# Design review: a nanobody against a bacterial helical backbone metal receptor

The starting design is a nanobody (VHH) that sits mainly against the loops of a bacterial helical backbone metal receptor.

Target sequence, possibly a single domain: KENLITPNPKLRACYLIWKDPYMTVGADTFIHDMLSHCGFENVFGNQLRYPVITVDDIRKANPSHLFLSSEPYPFSEKHIEALQKEFPITNIQFV

Starting nanobody: QVQLVESGGGLVQAGGSLRLSCAASGFTDNVIFEGWYRQAPGKEREFVAAIMVEGDTTYYADSVKGRFTISRDNAKNTVYLQMNSLKPEDTAVYYCAVLIEYRTGLGKARSYWGQGTQVTVSS

Structure prediction before any mutation:
Amino acid sequence: KENLITPNPKLRACYLIWKDPYMTVGADTFIHDMLSHCGFENVFGNQLRYPVITVDDIRKANPSHLFLSSEPYPFSEKHIEALQKEFPITNIQFV
Amino acid sequence: QVQLVESGGGLVQAGGSLRLSCAASGFTDNVIFEGWYRQAPGKEREFVAAIMVEGDTTYYADSVKGRFTISRDNAKNTVYLQMNSLKPEDTAVYYCAVLIEYRTGLGKARSYWGQGTQVTVSS
């Protein structure tokens, strides 16, 4: 009655653009809009610009997907391996 | 196009202080943050400190908290790293970096790096 239609659950994602420190994307970015159009909820979409976040922040947000950009930070396979240790069940991939 | 020039490095005794400067020139749109990184021989480059341009929020590696202070002078387009209570393990080449957002709004950013300045802390 309060909400007669529950929205389809969106996959929850965190998109990283930098490491040391880790940085993600907020609601006012093109990447945030792109995630929404692809069926993802940006777990940091309650923030603006390019928030600095920690591994603990990511763990608390608990995304099902963790996307690593090819630039500006040159994420590589070693970074996926390190993050997969911290997030064993998360789908981590380059975009 | 964008150039970053570090200065202020040198040889200093343990317990001493140095102030590093990073002067930026060239084209800069929206600067997201400016930061300092360091690399000792045979080690990977590691994070030291960063300052977010919006809000002037600062971040530090645990190994330097309480000893190093990052700051900006917007009028001079320069970022400083005040290094106090220096230890031999602070010996490294220090690099400044800037992350710039292009105004296209496409979520694209580019990093620029300086050539580095040597800091050597003797016991």

Numbering runs sequentially along each chain and follows no antibody scheme. All structures and changes in binding described here are computed, not measured.

Binder F33, L99, S111 and W113 gather around target W18, which also forms a hydrogen bond with binder Y37. Binder E101, in CDR3, engages target R49 and Y50, while CDR2 lies over target M23 and V52. Mutations always refer to the binder.

## 1. Y59R/R110Y

In the starting design, Y59 of CDR2 rests on target V52, and R110 of CDR3 grazes target P72. With Y59R/R110Y, the complex is predicted to be less stable, so the start remains the running best. Both new residues keep the same partners, leaving the loss unexplained by the contacts.

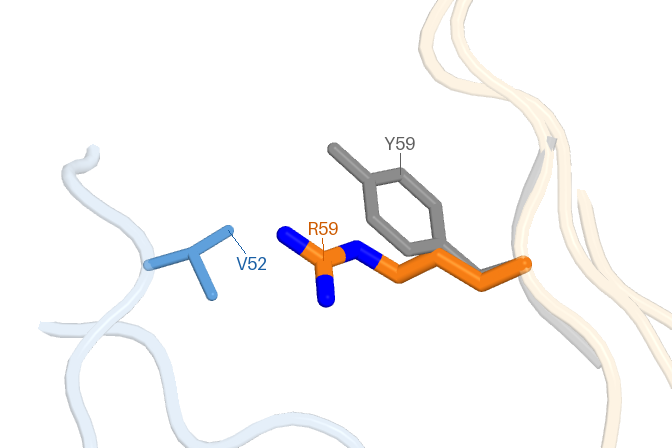
Y59R beside target V52, with the old binder laid onto the new pose; old side chains are gray, new ones orange and target residues blue. Dashes in these pictures mark polar contacts in a single prediction; some don't hold up in repeat predictions, and the text doesn't count them.

## 2. L99W/E101Y

In CDR3, L99 lies against target W18, M23 and P72, while E101 forms a salt bridge with target R49 and a hydrogen bond with target Y50. The pair seems to hurt predicted binding badly. No reliable pose emerges. Tryptophan may overfill the leucine's space, and tyrosine cannot supply the glutamate's charge, but either could be responsible.

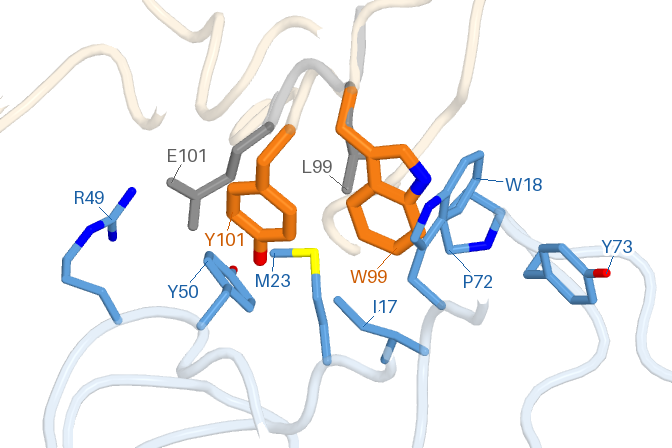
L99W/E101Y laid onto the earlier pose, among target residues including W18, M23, R49, Y50 and P72.

## 3. G107K/S111L

G107 in CDR3 skims target F30, I31 and Y50, and S111 sits against target W18. G107K/S111L appears to impair modelled binding severely. The binder cannot be placed with confidence. Leucine may crowd target W18, or the added lysine charge may be unwelcome.

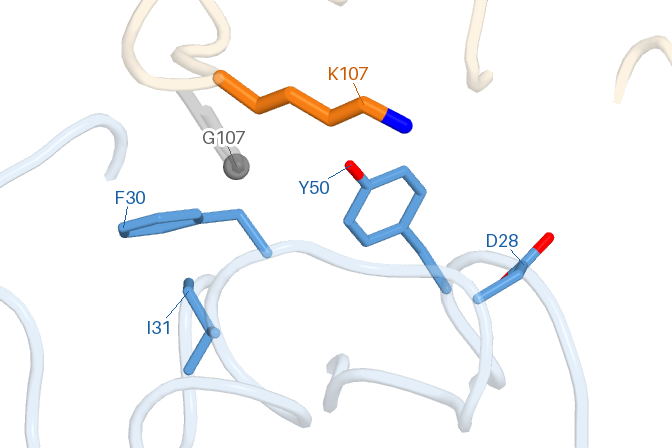
G107K with target D28, F30, I31 and Y50.

## 4. L106V/S111F

L106 in CDR3 has only a glancing contact with target F30, and S111 again starts against target W18. This variant is dropped, as it is predicted to bind far worse. Its placement is uncertain, but a second bulky replacement at 111 suggests that there is little room beside the target's tryptophan.

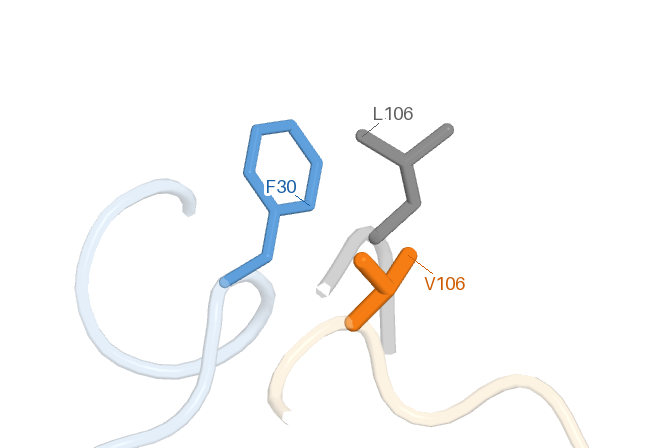
L106V beside target F30.

## 5. R110E/S111L

These CDR3 neighbors meet different partners: R110 brushes target P72, and S111 touches target W18. If the binder acquires R110E/S111L, the complex is expected to be much less stable. Again there is no dependable pose. Enlarging S111 has now fared badly with three different companions, making it the likely common cause, though the charge reversal could add to the loss.

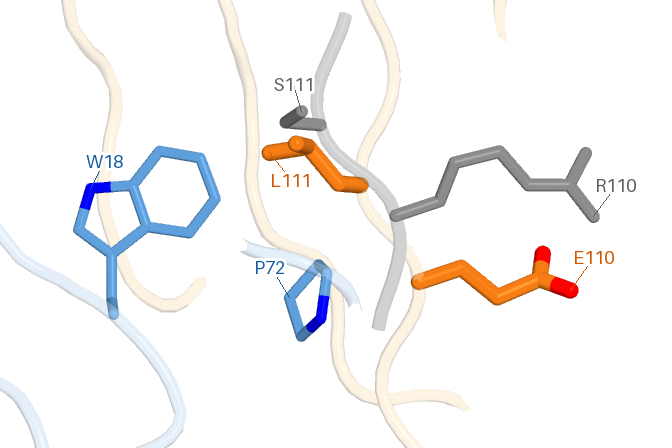
R110E/S111L with target W18 and P72.

## 6. A109L/S111G

A109 in CDR3 offers just a methyl group to target P72, while S111 meets target W18. This combination seems to help predicted binding and becomes the running best.

L109 reaches target I17 and Y50 as well as P72. G111 only skims target W18 and P72, and binder R110 gains a salt bridge with target E71. Fuller hydrophobic packing at 109 and relief of crowding at 111 are both plausible contributions.

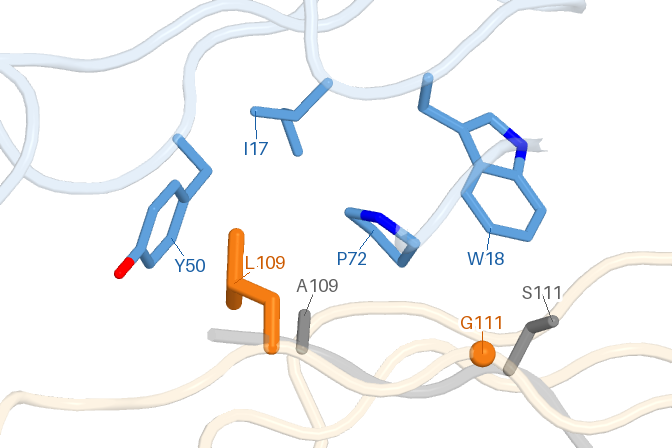
A109L/S111G with target I17, W18, Y50 and P72.

## 7. M52V/L109V

Binder M52 in CDR2 lies across target M23 and V52, and the new L109 touches target I17, Y50 and P72. M52V/L109V appears to improve computed binding greatly. The running best now carries M52V/A109V/S111G relative to the start.

V109 keeps the leucine's partners, while binder V52 withdraws to a faint contact with target V52. Binder F33 picks up target P21, and binder E54 meets target R49. The shorter side chains may let the surfaces settle together, though neither mutation can be credited alone.

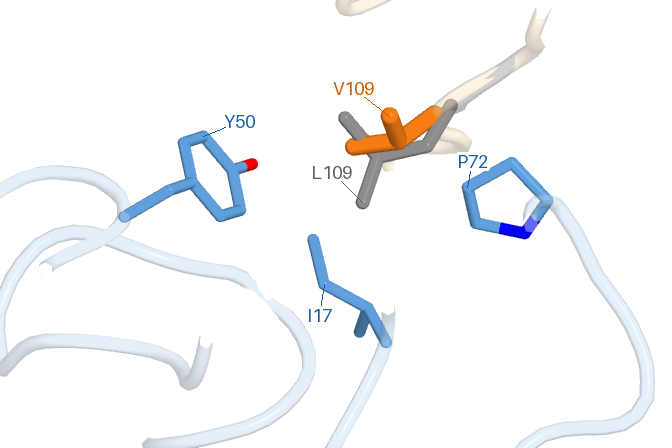
L109V with target I17, Y50 and P72.

## 8. F33L/R110Y

F33 in CDR1 now covers target W18, P21 and M23, and R110 grazes target P72. The variant is predicted to bind worse and is set aside. L33 keeps the same partners, but binder F47 loses target P21 and binder V109 loses target I17, even as E54 gains a salt bridge with target R49. A flat ring at 33 may support the surrounding packing better.

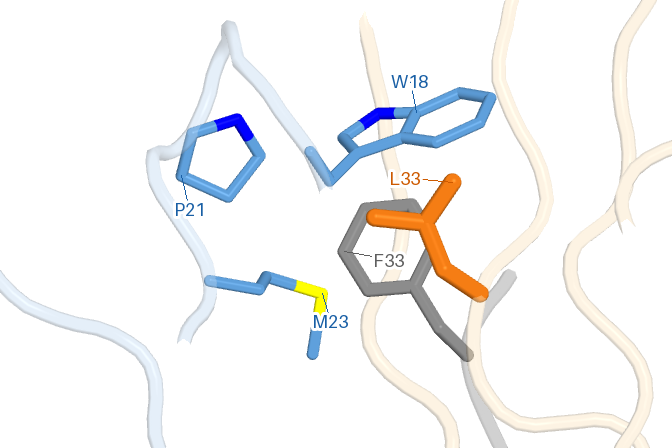
F33L with target W18, P21 and M23.

## 9. F33L/R110L

The F33 ring on target W18, P21 and M23 again becomes leucine, as does R110 at the edge of target P72. With both, the complex is predicted to be far less stable. L33 retains the ring's partners, but F47 slips off target P21 and V109 off target P72. Only position 110 differs from the previous variant, so it seems to matter despite its scant contact, perhaps by shaping CDR3.

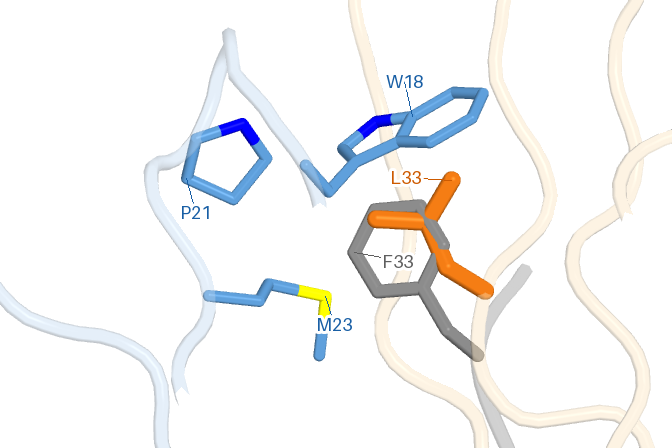
F33L in this variant, with target W18, P21 and M23.

## 10. Y59F/L106M

In the running best, Y59 leans on target V52 and L106 on target F30, a helix residue. Y59F/L106M seems to hurt modelled binding. Both contacts survive, and they do not reveal whether the missing hydroxyl or the more flexible methionine is at fault.

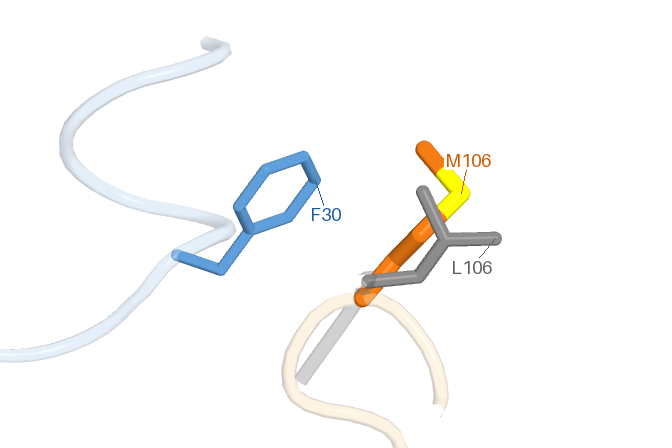
L106M beside target F30.

## 11. F33M/K108R

F33 spans target W18, P21 and M23, whereas K108 in CDR3 hardly reaches target E71. F33M/K108R appears to impair predicted binding sharply. M33 holds target W18 and M23 but loses P21, and R108 stays marginal. The missing ring is the likelier cause, since a thin, flexible chain offers less flat surface to proline and tryptophan.

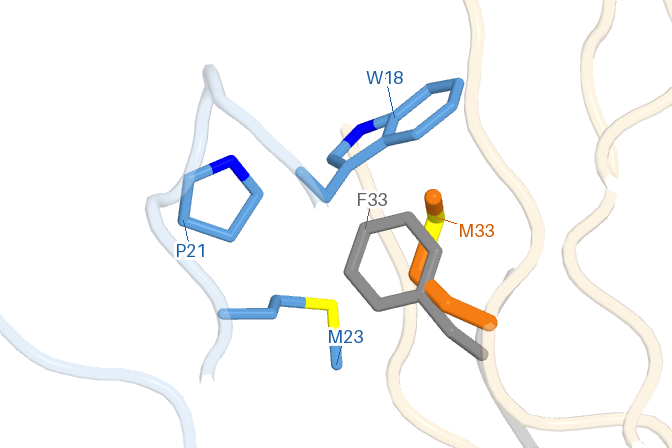
F33M with target W18, P21 and M23.

## 12. I32W/R110Y

I32 in CDR1 rests against target Y50, and R110 brushes target P72. This variant is dropped for weaker predicted binding. W32 adds target M23, and binder R103 gains a hydrogen bond to the backbone of target D28, but F47 loses target P21 and E54 loses target R49. The large ring may disturb the fit, although R110Y has accompanied a loss each time it has appeared.

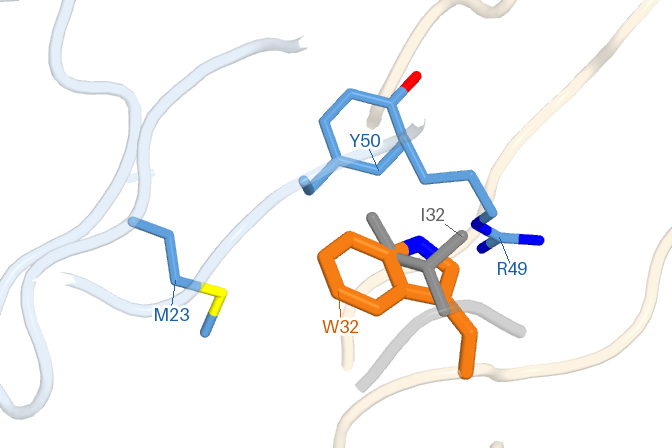
I32W with target M23, R49 and Y50.

## 13. F33Y/L106G

Here a hydroxyl is added to the ring facing target W18, P21 and M23, and the leucine side chain on target F30 is removed. The resulting complex is expected to be much less stable.

Y33 forms hydrogen bonds with target W18 and the D20 backbone but leaves P21. G106 scarcely meets target F30, and V109 loses target I17 and P72. The new polar bonds apparently fail to repay the lost hydrophobic packing.

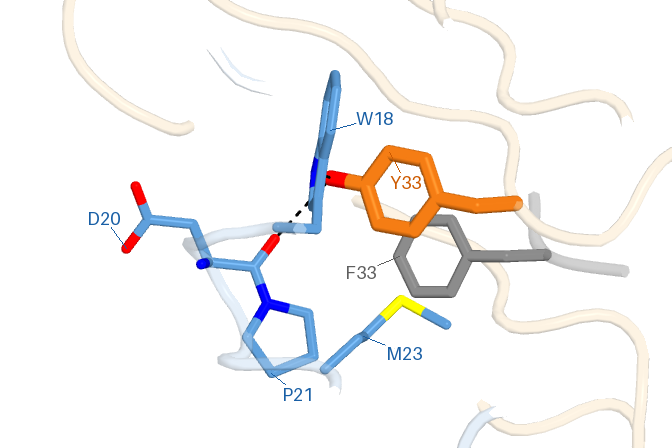
F33Y with target W18, D20, P21 and M23.

## 14. I32L/G105D

I32 touches target Y50, while G105 in CDR3 has no lasting target contact. The pair seems to hurt computed binding. L32 still meets target Y50, D105 finds no steady partner, and E54 loses target R49. Aspartate might restrict a loop shape that glycine allows, but the contacts offer little explanation.

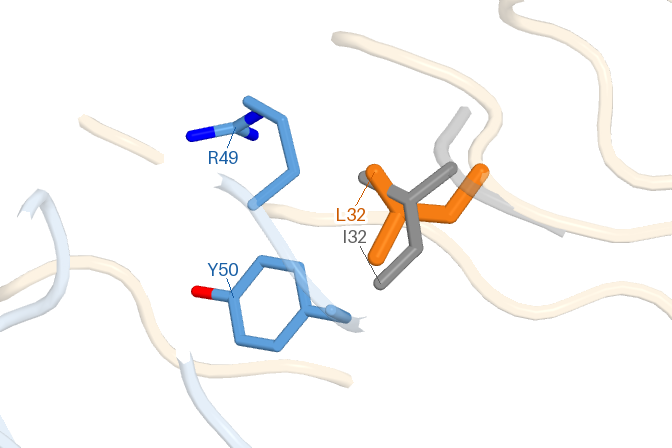
I32L with target R49 and Y50.

## 15. Y59N/L99D

Y59 covers target V52, and L99 sits among target W18, M23 and P72. Y59N/L99D appears to impair predicted binding severely. No trustworthy pose results. Burying a carboxylate among hydrophobic side chains is probably costly, and asparagine at 59 would also offer less packing surface.

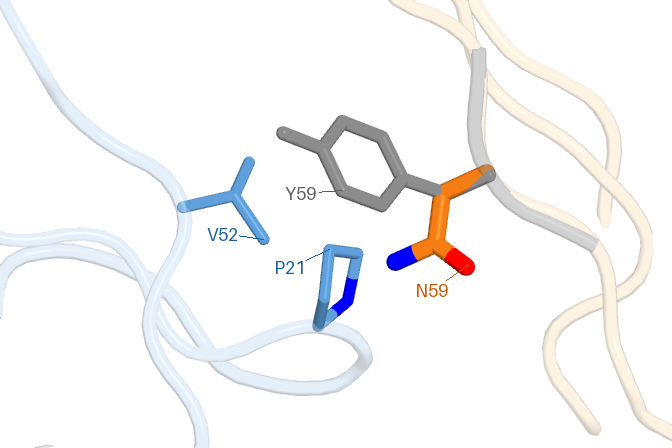
Y59N laid onto the earlier pose, with target P21 and V52.

## 16. E54V/L99T

E54 in CDR2 lies along target R49, and L99 contacts target W18, M23 and P72. The variant is predicted to bind far worse and is discarded. V54 has no steady partner, T99 keeps only target W18 and P72, and V109 loses target I17. A small polar residue probably suits the hydrophobic site at 99 poorly, and releasing target R49 may add to the cost.

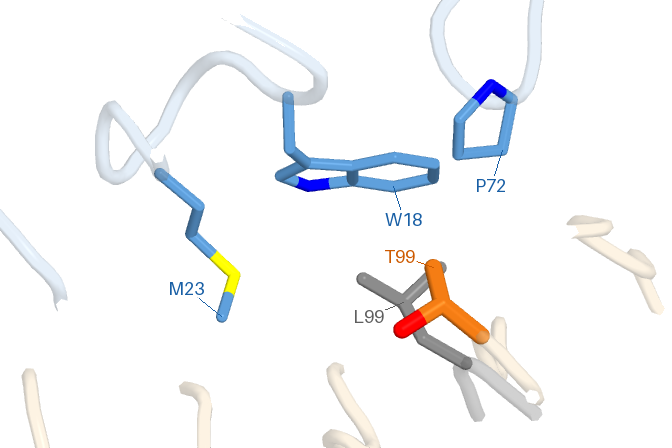
L99T with target W18, M23 and P72.

## 17. F33M/V52E

F33 lies over target W18, P21 and M23, while binder V52 only just reaches target V52. With F33M/V52E, the modelled complex is much less stable.

The pose shifts: M33 loses target W18, E52 presses against target V52, and R103 forms a salt bridge with target D28. The result fits a preference for phenylalanine at 33, though a longer, charged residue at 52 may also displace the binder.

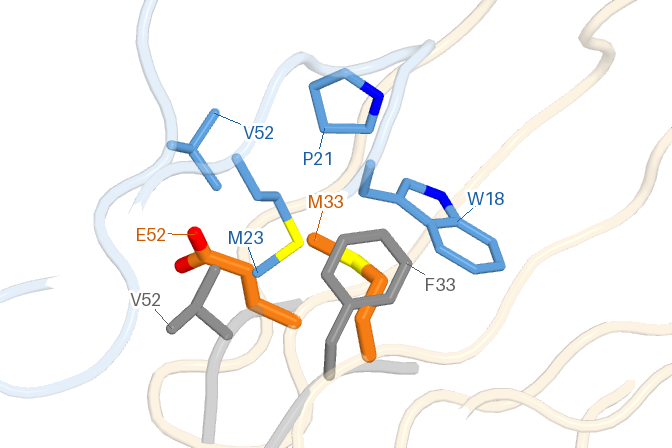
F33M/V52E with target W18, P21, M23 and V52.

## 18. E54W/G107I

E54 contacts target R49, and G107 skims target F30. E54W/G107I seems neutral for predicted binding, so the running best stands. W54 lies against target L48 and R49, while I107 lightly touches target F30 and Y50. Both positions appear to have room for bulk, and a negative charge at 54 looks dispensable in this pairing.

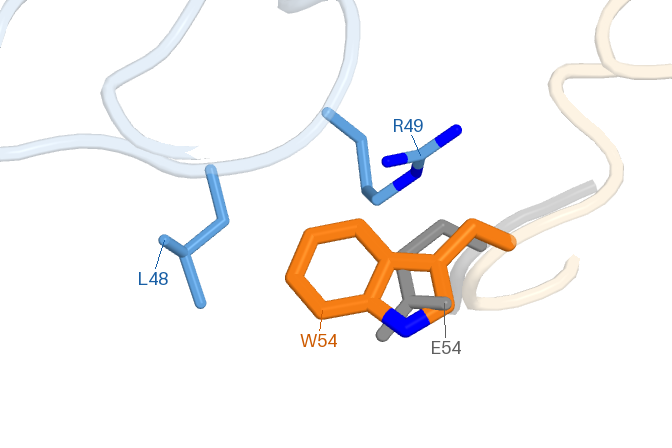
E54W with target L48 and R49.

## 19. L99I/V109L

L99 meets target W18, M23 and P72, and V109 meets target I17, Y50 and P72. L99I/V109L appears to leave predicted binding about the same and is not carried forward.

I99 gives up target M23, while L109 keeps the valine's partners. Hydrophobic character and size at 99 therefore seem more important than that particular contact. The tolerance of leucine at 109 also hints, without proving it, that M52V drove much of the gain in variant 7.

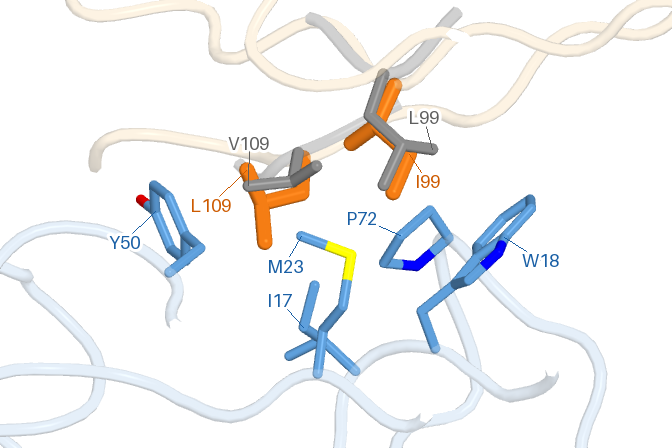
L99I/V109L with target I17, W18, M23, Y50 and P72.

## The final design and what the target wants

The best design overall is variant 7, which carries M52V/A109V/S111G. It is predicted to bind far better than the start, and its interface is modelled with confidence.

Final sequence: QVQLVESGGGLVQAGGSLRLSCAASGFTDNVIFEGWYRQAPGKEREFVAAIVVEGDTTYYADSVKGRFTISRDNAKNTVYLQMNSLKPEDTAVYYCAVLIEYRTGLGKVRGYWGQGTQVTVSS

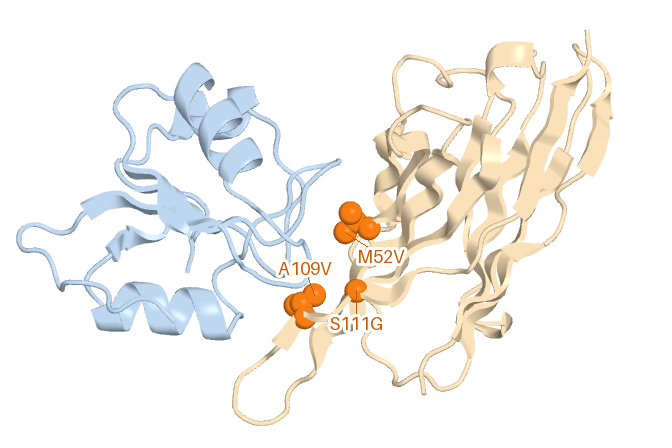
The whole final complex, with the target pale blue, the binder pale orange and the side chains that differ from the start as orange spheres.

The predictions favor a closely fitted hydrophobic surface around target W18, P21, M23 and P72. On the binder, that means phenylalanine at 33, leucine or possibly isoleucine at 99, and valine or leucine at 109 to reach target I17 and Y50. Small residues are favored alongside them, with glycine at 111 and valine at 52.

The final interface also keeps binder E101 paired with target R49 and Y50, I32 on target Y50, Y59 on target V52 and L106 on target F30. Binder framework residues Y37, F47 and W113 cover the target loop from W18 to P21, but no variant tests them.

The predictions argue against bulk at 111, polar or oversized residues at 99, and replacing F33 or R110. Because every variant pairs two mutations, these preferences remain inferences. Across the series, added hydrogen bonds and salt bridges do not rescue predicted binding when the central packing is disturbed.